Substitutions in a minibinder against a Pyrobaculum ASCH domain protein

The target is an ASCH domain-containing protein from Pyrobaculum, possibly just one domain of it.

Target sequence: MVKSRSTSDVEENPPPSRRYILMSIKPRFGWEILSGRKKYELRRLAGPLVEPGDVVYLYFTKPTAAVAGRFTAGVVFVAPPSNIPQLLAELGDVGVGGEDMEYVRGARYAMLIQVREHAQCRAPVKLSDLGLRPPPSYRRLDRYMGARLDELCEPPPKPGT

Starting binder, a helical design of 63 residues: MEKLSDEEFFKEIFEELKDNPSLASHFAVAYLKGGISKEEFEDIMNNPEKYEEFKEKWLKKYE

Here is the predicted structure of the unmutated complex.
Amino acid sequence: MVKSRSTSDVEENPPPSRRYILMSIKPRFGWEILSGRKKYELRRLAGPLVEPGDVVYLYFTKPTAAVAGRFTAGVVFVAPPSNIPQLLAELGDVGVGGEDMEYVRGARYAMLIQVREHAQCRAPVKLSDLGLRPPPSYRRLDRYMGARLDELCEPPPKPGT
Amino acid sequence: MEKLSDEEFFKEIFEELKDNPSLASHFAVAYLKGGISKEEFEDIMNNPEKYEEFKEKWLKKYE
Repeated sequence: MVKSRSTSDVEENPPPSRRYILMSIKPRFGWEILSGRKKYELRRLAGPLVEPGDVVYLYFTKPTAAVAGRFTAGVVFVAPPSNIPQLLAELGDVGVGGEDMEYVRGARYAMLIQVREHAQCRAPVKLSDLGLRPPPSYRRLDRYMGARLDELCEPPPKPGT
Repeated sequence: MEKLSDEEFFKEIFEELKDNPSLASHFAVAYLKGGISKEEFEDIMNNPEKYEEFKEKWLKKYE
């Protein structure tokens, strides 16, 4: 048996851990994200602060009742709901309108999350297969469950290039 | 003797920075993460050098 060369273990930087969010969404709004029509997701700040780079898995509620896609959070803004219109005007965003504003009416704070790198899962992923329950709105997902979703959702590569 | 609630404090941030709501949001996010206090916000807003340092951190973060 030939002895393999010695490999130096010094100077190996561990990769940063991915951060994951599981978010419940009505299928109609979920498809607006996955089609690219919705450039920002507007949400009550009713849980952890979403941060840039967070991978947001989208649980589509009934009738789909499954994770159908994901996006990467870009810039995340926090403001009282009354200041969201001025923020949208500054951003030049389209795809957030009156129906979205109704969801944040009366909230103390709203969170405006830029949608980046949206992707549909190869096939819907049921939360019961992971031992997870749908969140009331959204929650942080531990990295092991997030990695499981990365494997199961595995969206197909973009055609061509 | 008055102590601002978090709601009153956020109103102040967005009023002070009404012409730059994205920067106001950055202050709000920093406060929510425990990176500044209400007293530190007031100090930053009254000190041009601290204000520029805070803006540069914000710009770096969103580059």

All structures and outcomes here are computed rather than measured, and a change in binding reflects how a prediction rates the variant's interface.

The binder's second helix lies along a target strand. Binder S22 and S25 rest on target F77, S25 hydrogen bonds to the backbone of target V78, and binder V29 and L32 cover V78's side chain. At one end of this helix, P21 meets target L87 and E90, with S22 hydrogen bonding to E90. At the other, K33 touches target L49 and forms a salt bridge with E51. From the first helix, F10 contacts target Y109, and F14 contacts target A79, P80 and N83. Y62, in the fourth helix, reaches target P52 and V75.

Each trial alters the parent, meaning the best design so far, and is compared with it.

Trial 1. The variant with D6->I and L32->K is predicted to be a far worse binder than the parent. It has no reliable placement on the target. D6 only grazes target Y109, whereas L32 lies against target V78. A charge on that nonpolar contact is a plausible cause, though the substitutions are not tested separately.

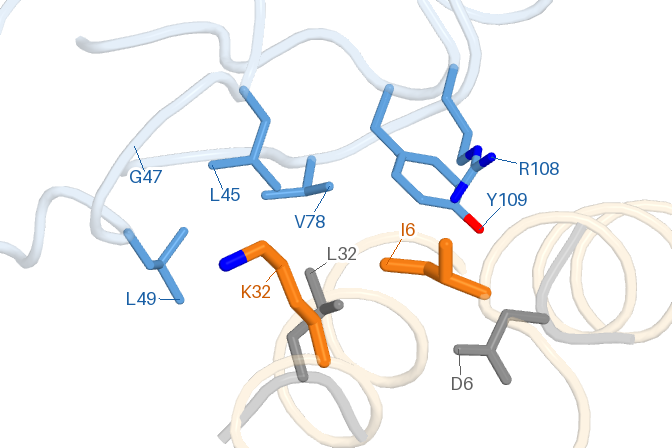
L32->K and D6->I overlaid on the parent's pose near target L49, V78 and Y109, with old side chains gray, new ones orange and target residues blue. Dashes in these pictures mark polar contacts in a single prediction; the text counts only contacts that most of the models share.

Trial 2. According to the prediction, P21->W, S25->M and V29->L make the binder much worse at holding the target. All enlarge side chains on the second helix, facing target L87 and E90, F77, and V78 respectively. Methionine also lacks serine's hydroxyl for bonding to the target backbone. No convincing complex emerges, perhaps because the helix can no longer lie close.

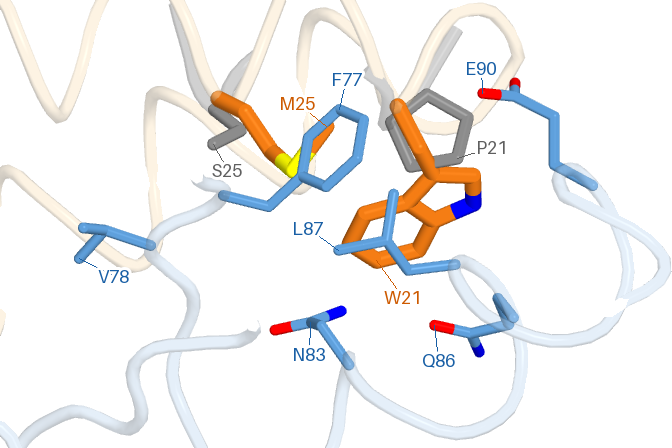
P21->W and S25->M overlaid on the parent's pose, beside target F77, V78, L87 and E90.

Trial 3. Given N20->Y, P21->Y and S25->I, the binder is expected to bind far less strongly. Its position becomes uncertain. N20, in a loop, only skims target E90, but the other substitutions again crowd the second helix's contact face and remove the hydroxyl that could bond to target V78.

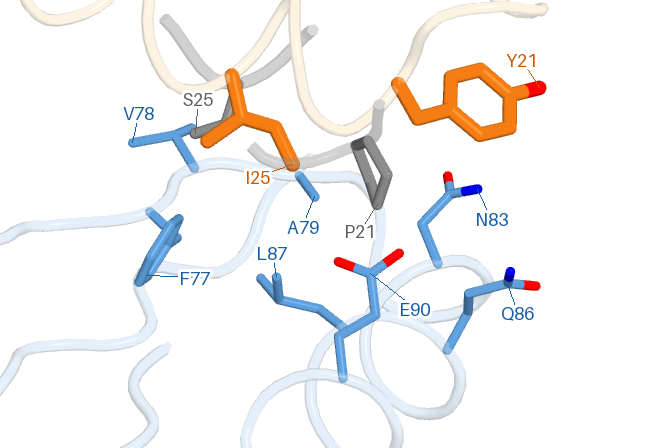
S25->I and P21->Y with target F77, V78, L87 and E90.

Trial 4. The variant carrying D6->Y, F14->Y and S25->Y is modelled as a much poorer binder, with no dependable pose. F14 acquires a hydroxyl where it meets target A79, P80 and N83, and a large ring replaces S25. Every replacement of S25 so far accompanies a large loss, suggesting a need for a small hydrogen bond donor, although other substitutions are always present.

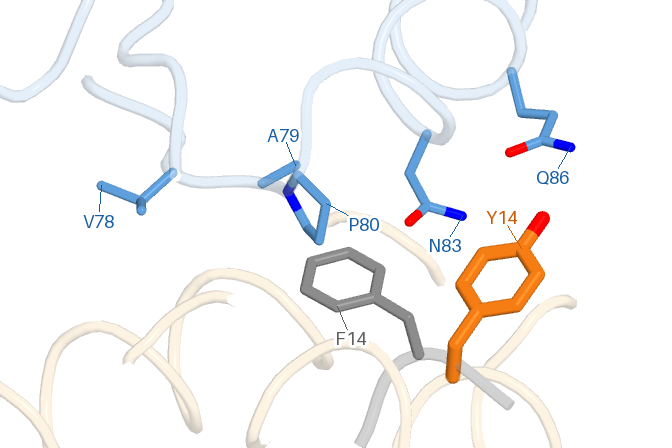
F14->Y overlaid on the parent's pose, near target A79, P80 and N83.

Trial 5. Together, S5->T, F10->L and K11->D make the binder much better at holding the target in the prediction. K11 has no steady target contact, but D11 forms a salt bridge with target R108 and hydrogen bonds with Y109. L10 keeps the contact with Y109 and adds a backbone hydrogen bond to it. Position 5 stays out of contact. Elsewhere, binder F14 trades target N83 for Y109, P21 shifts from target L87 and E90 to N83, and A28 reaches target V78. Replacing a positive charge with a negative one beside an arginine probably helps, as may the smaller residue at 10, but neither is isolated. This variant becomes the parent.

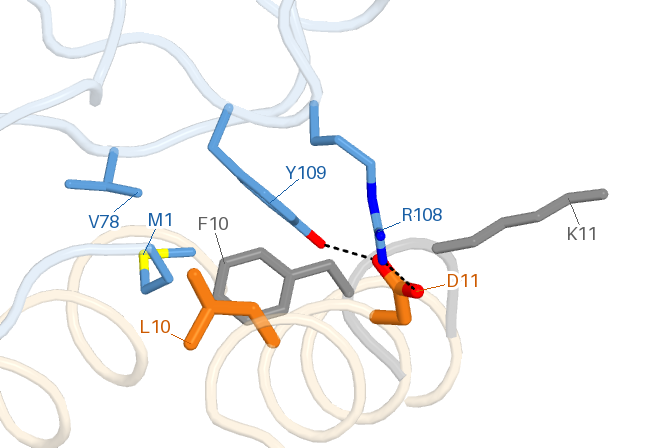
F10->L and K11->D with target R108 and Y109.

Trial 6. With E7->D and F14->L, the binder is expected to bind much less strongly. In the new parent, E7 lies against target R108 and forms a salt bridge with it. The shorter aspartate loses both interactions and makes a backbone hydrogen bond to target Y109, while L10 loses its own. L14 still touches target P80 and Y109 but misses A79. Scattered new contacts, including binder W58 on target F77, apparently cannot compensate.

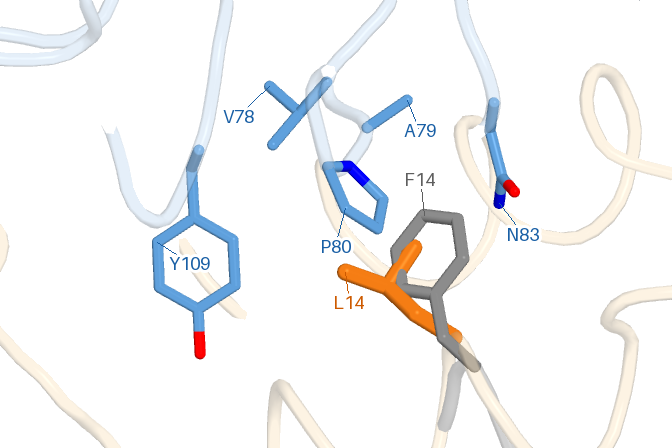
F14->L with target A79, P80 and Y109.

Trial 7. The D6->N, F14->Q and A28->Q variant is predicted to be a far worse binder than the parent, and cannot be placed with confidence. D6 has no steady target contact. F14, however, sits against target A79, P80 and Y109, and A28 against target V78. Polar glutamines probably suit these largely nonpolar surfaces poorly.

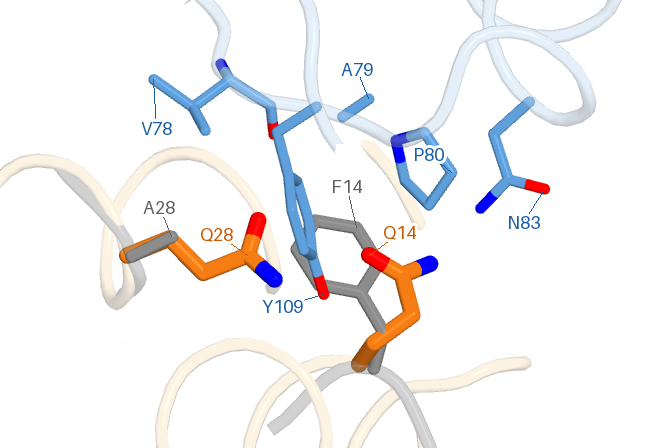
F14->Q and A28->Q with target V78, A79, P80 and Y109.

Trial 8. By the prediction, L10->V, F14->L and Y62->W leave the binder much worse at holding the target. The first two shrink side chains around target Y109, and the third enlarges the ring now lying on target V75 and F77. With no trustworthy pose, the cause stays open, though F14->L again accompanies a large loss.

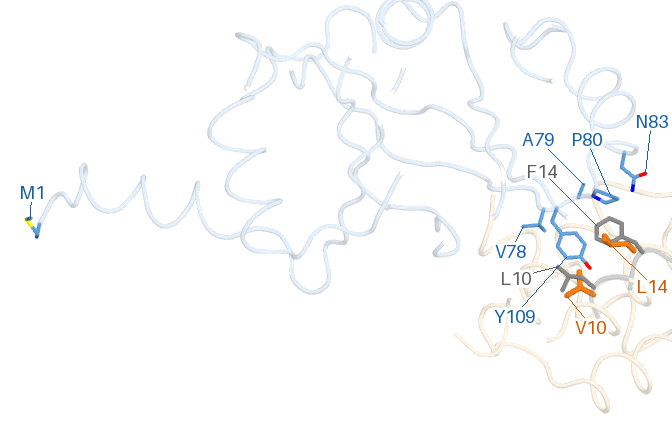
F14->L and L10->V with target A79, P80 and Y109.

Trial 9. If the binder takes E16->L, H26->Y and S37->T, it is expected to bind less strongly. None of these positions steadily touches the target before or after. Binder K33 gains a contact with target L49, which does not explain the decline.

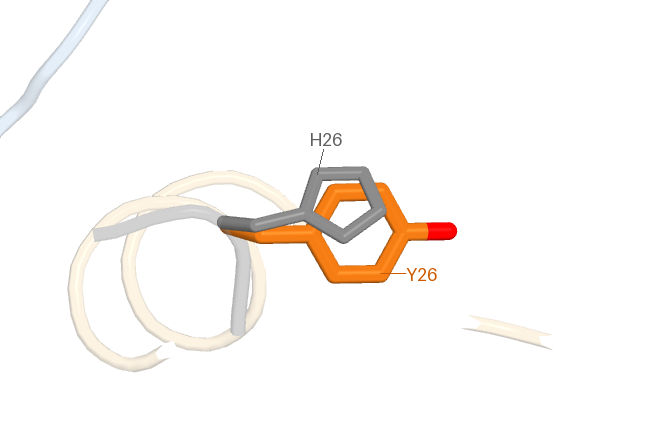
H26->Y, with no target residue near enough to be drawn.

Trial 10. The variant with E8->W, V29->W and Y62->I is computed to be a much weaker binder, lacking a well-defined pose. E8 only brushes target R108. Tryptophan may be too large for V29's place against target V78, and isoleucine removes the ring that meets target V75 and F77.

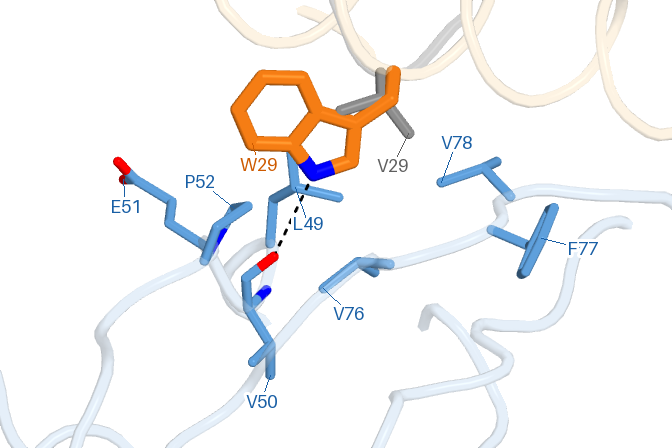
V29->W with target L49, E51, F77 and V78.

Trial 11. According to the prediction, F14->V and P21->K make the binder far worse at holding the target. No reliable complex is found. Valine offers much less surface to target A79, P80 and Y109, while a long, charged lysine replaces the compact proline beside target N83 and Q86. Either could be responsible.

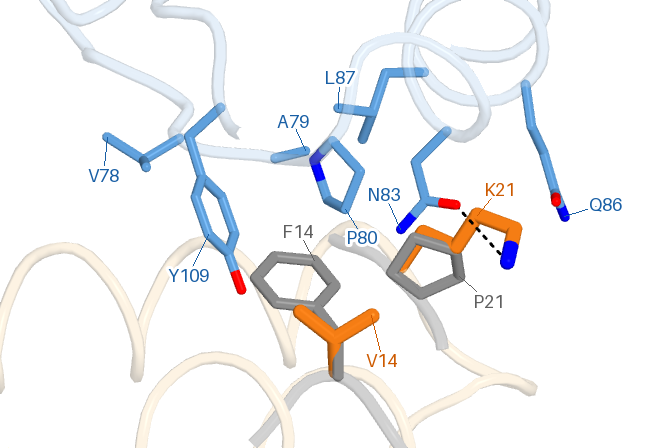
F14->V and P21->K with target A79, P80, N83, Q86 and Y109.

Trial 12. With E7->Q and L32->S, predicted binding is much weaker, and the binder's placement is unresolved. Glutamine keeps E7's length but lacks the charge for a salt bridge with target R108. Serine removes the hydrophobic bulk covering target L49 and V78. As with lysine in trial 1, a polar residue at 32 accompanies a large loss.

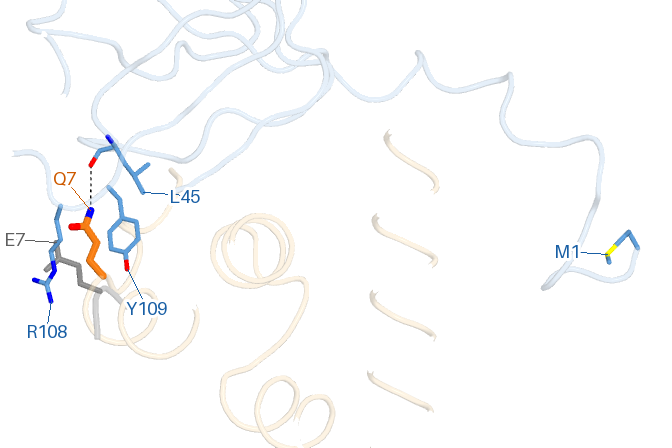
E7->Q with target R108 and Y109.

Trial 13. The E12->V and K61->E variant is predicted to be a better binder than the parent. Position 12 has no steady target contact in either form, and K61's faint touch on target V75 disappears. The contacts offer no explanation for the gain. Both substitutions are carried forward.

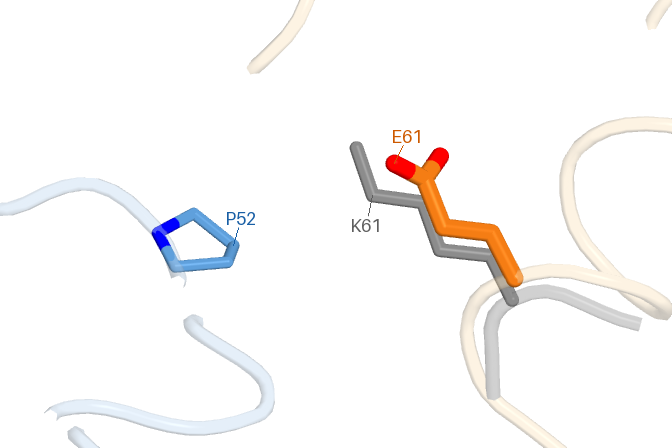
K61->E with target P52.

Trial 14. In the prediction, H26->Y, K33->L and P48->D make the binder better at holding the target. The parent's K33 rests on target E51 without the starting design's salt bridge. L33 keeps that contact and adds target L49, plausibly extending the hydrophobic patch beside binder L32. Positions 26 and 48 remain out of contact, though indirect contributions are possible. H26->Y also appears in trial 9's decline, so its own effect is unclear. This variant becomes the parent.

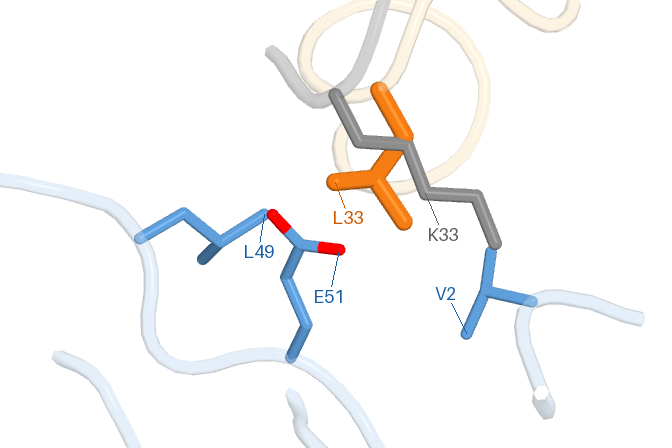
K33->L with target L49 and E51.

Trial 15. Given K3->G, E16->L and S22->G, the binder is expected to bind about as strongly as before. Positions 3 and 16 make no steady target contact. By now S22 only grazes target F77, L87 and E90, and glycine still grazes L87, so little seems to be lost. The parent is retained.

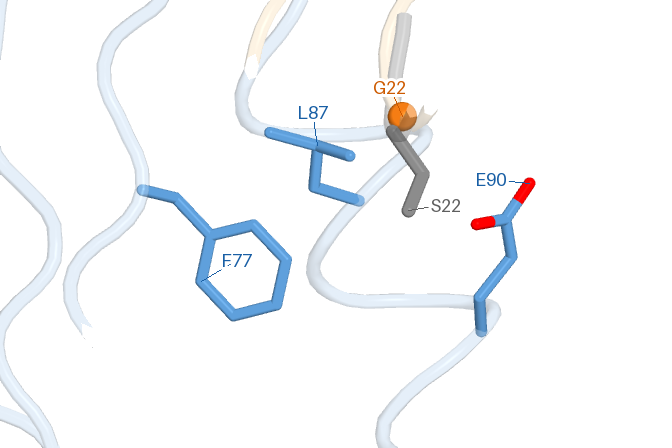
S22->G with target F77, L87 and E90.

Trial 16. The variant with E7->R, S22->K and Y26->P is modelled as a far worse binder, with no credible placement. Arginine puts a like charge opposite target R108, and lysine adds bulk near target F77 and L87. Y26 has no steady target contact, but proline there could disrupt the second helix, which carries much of the interface.

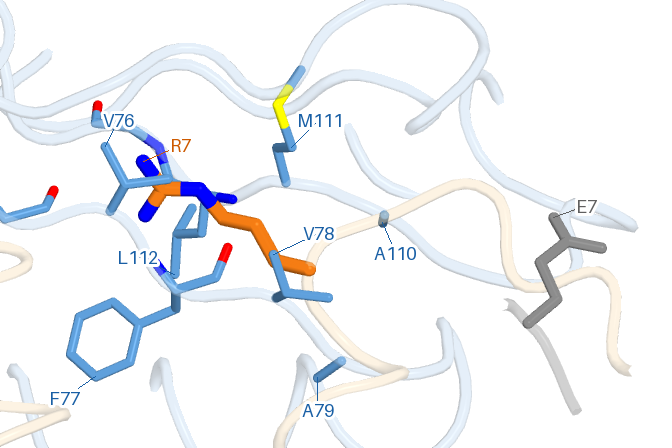
E7->R overlaid on the parent's pose, with target F77, V78, A110 and M111.

Trial 17. According to the prediction, K57->Y and Y62->I make the binder much worse at holding the target. Position 57 stays out of contact. Isoleucine loses Y62's hold on target V75 and F77, and binder L32 slips off target V78. The missing ring is the likelier cause, consistent with trial 10, though neither trial isolates it.

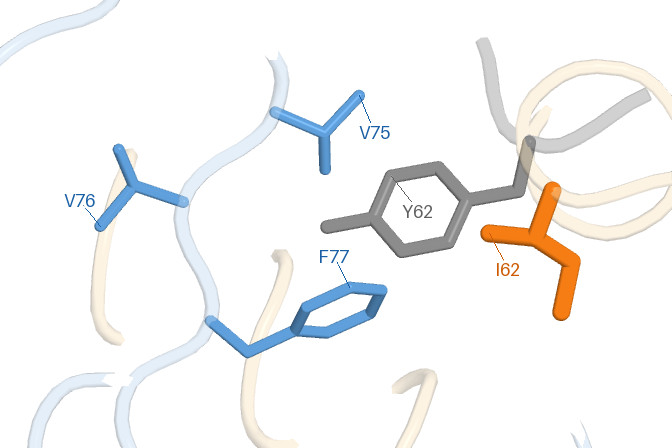
Y62->I with target V75, V76 and F77.

The best design is the trial 14 variant, which carries S5->T, F10->L, K11->D, E12->V, H26->Y, K33->L, P48->D and K61->E. It is predicted to bind far better than the starting design, with a confidently modelled interface.

Final sequence: MEKLTDEEFLDVIFEELKDNPSLASYFAVAYLLGGISKEEFEDIMNNDEKYEEFKEKWLKEYE

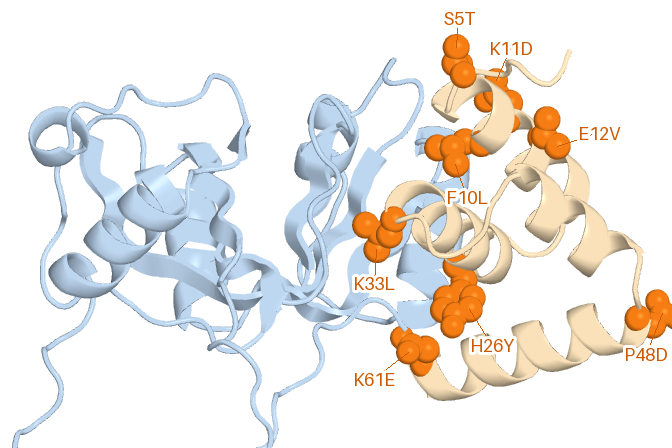
The final complex, with the target pale blue, the binder pale orange and side chains that differ from the start as orange spheres.

The predictions favor a binder that lies close along the target's V75 to A79 strand while also engaging its R108 and Y109 loop. Since every trial combines substitutions, preferences at single positions are inferences. At the loop, the favored binder has acidic E7 and D11 paired with target R108, L10 against Y109, and phenylalanine at 14 spanning A79, P80 and Y109. Along the strand, it has a small serine at 25 bonding to the backbone of target V78, with V29, L32 and L33 providing modestly sized hydrophobic cover across target V78 and L49. Compact P21 meets target N83 and Q86, and Y62 lies on target V75 and F77.

The predictions argue against bulkier side chains at binder positions 21, 25 and 29, polar ones at 32, and proline in the middle of the second helix. They also disfavor replacing F14 or Y62, or shortening, neutralizing or reversing the charge of E7. Positions away from the interface can shift the predicted outcome too, in ways the contacts do not explain.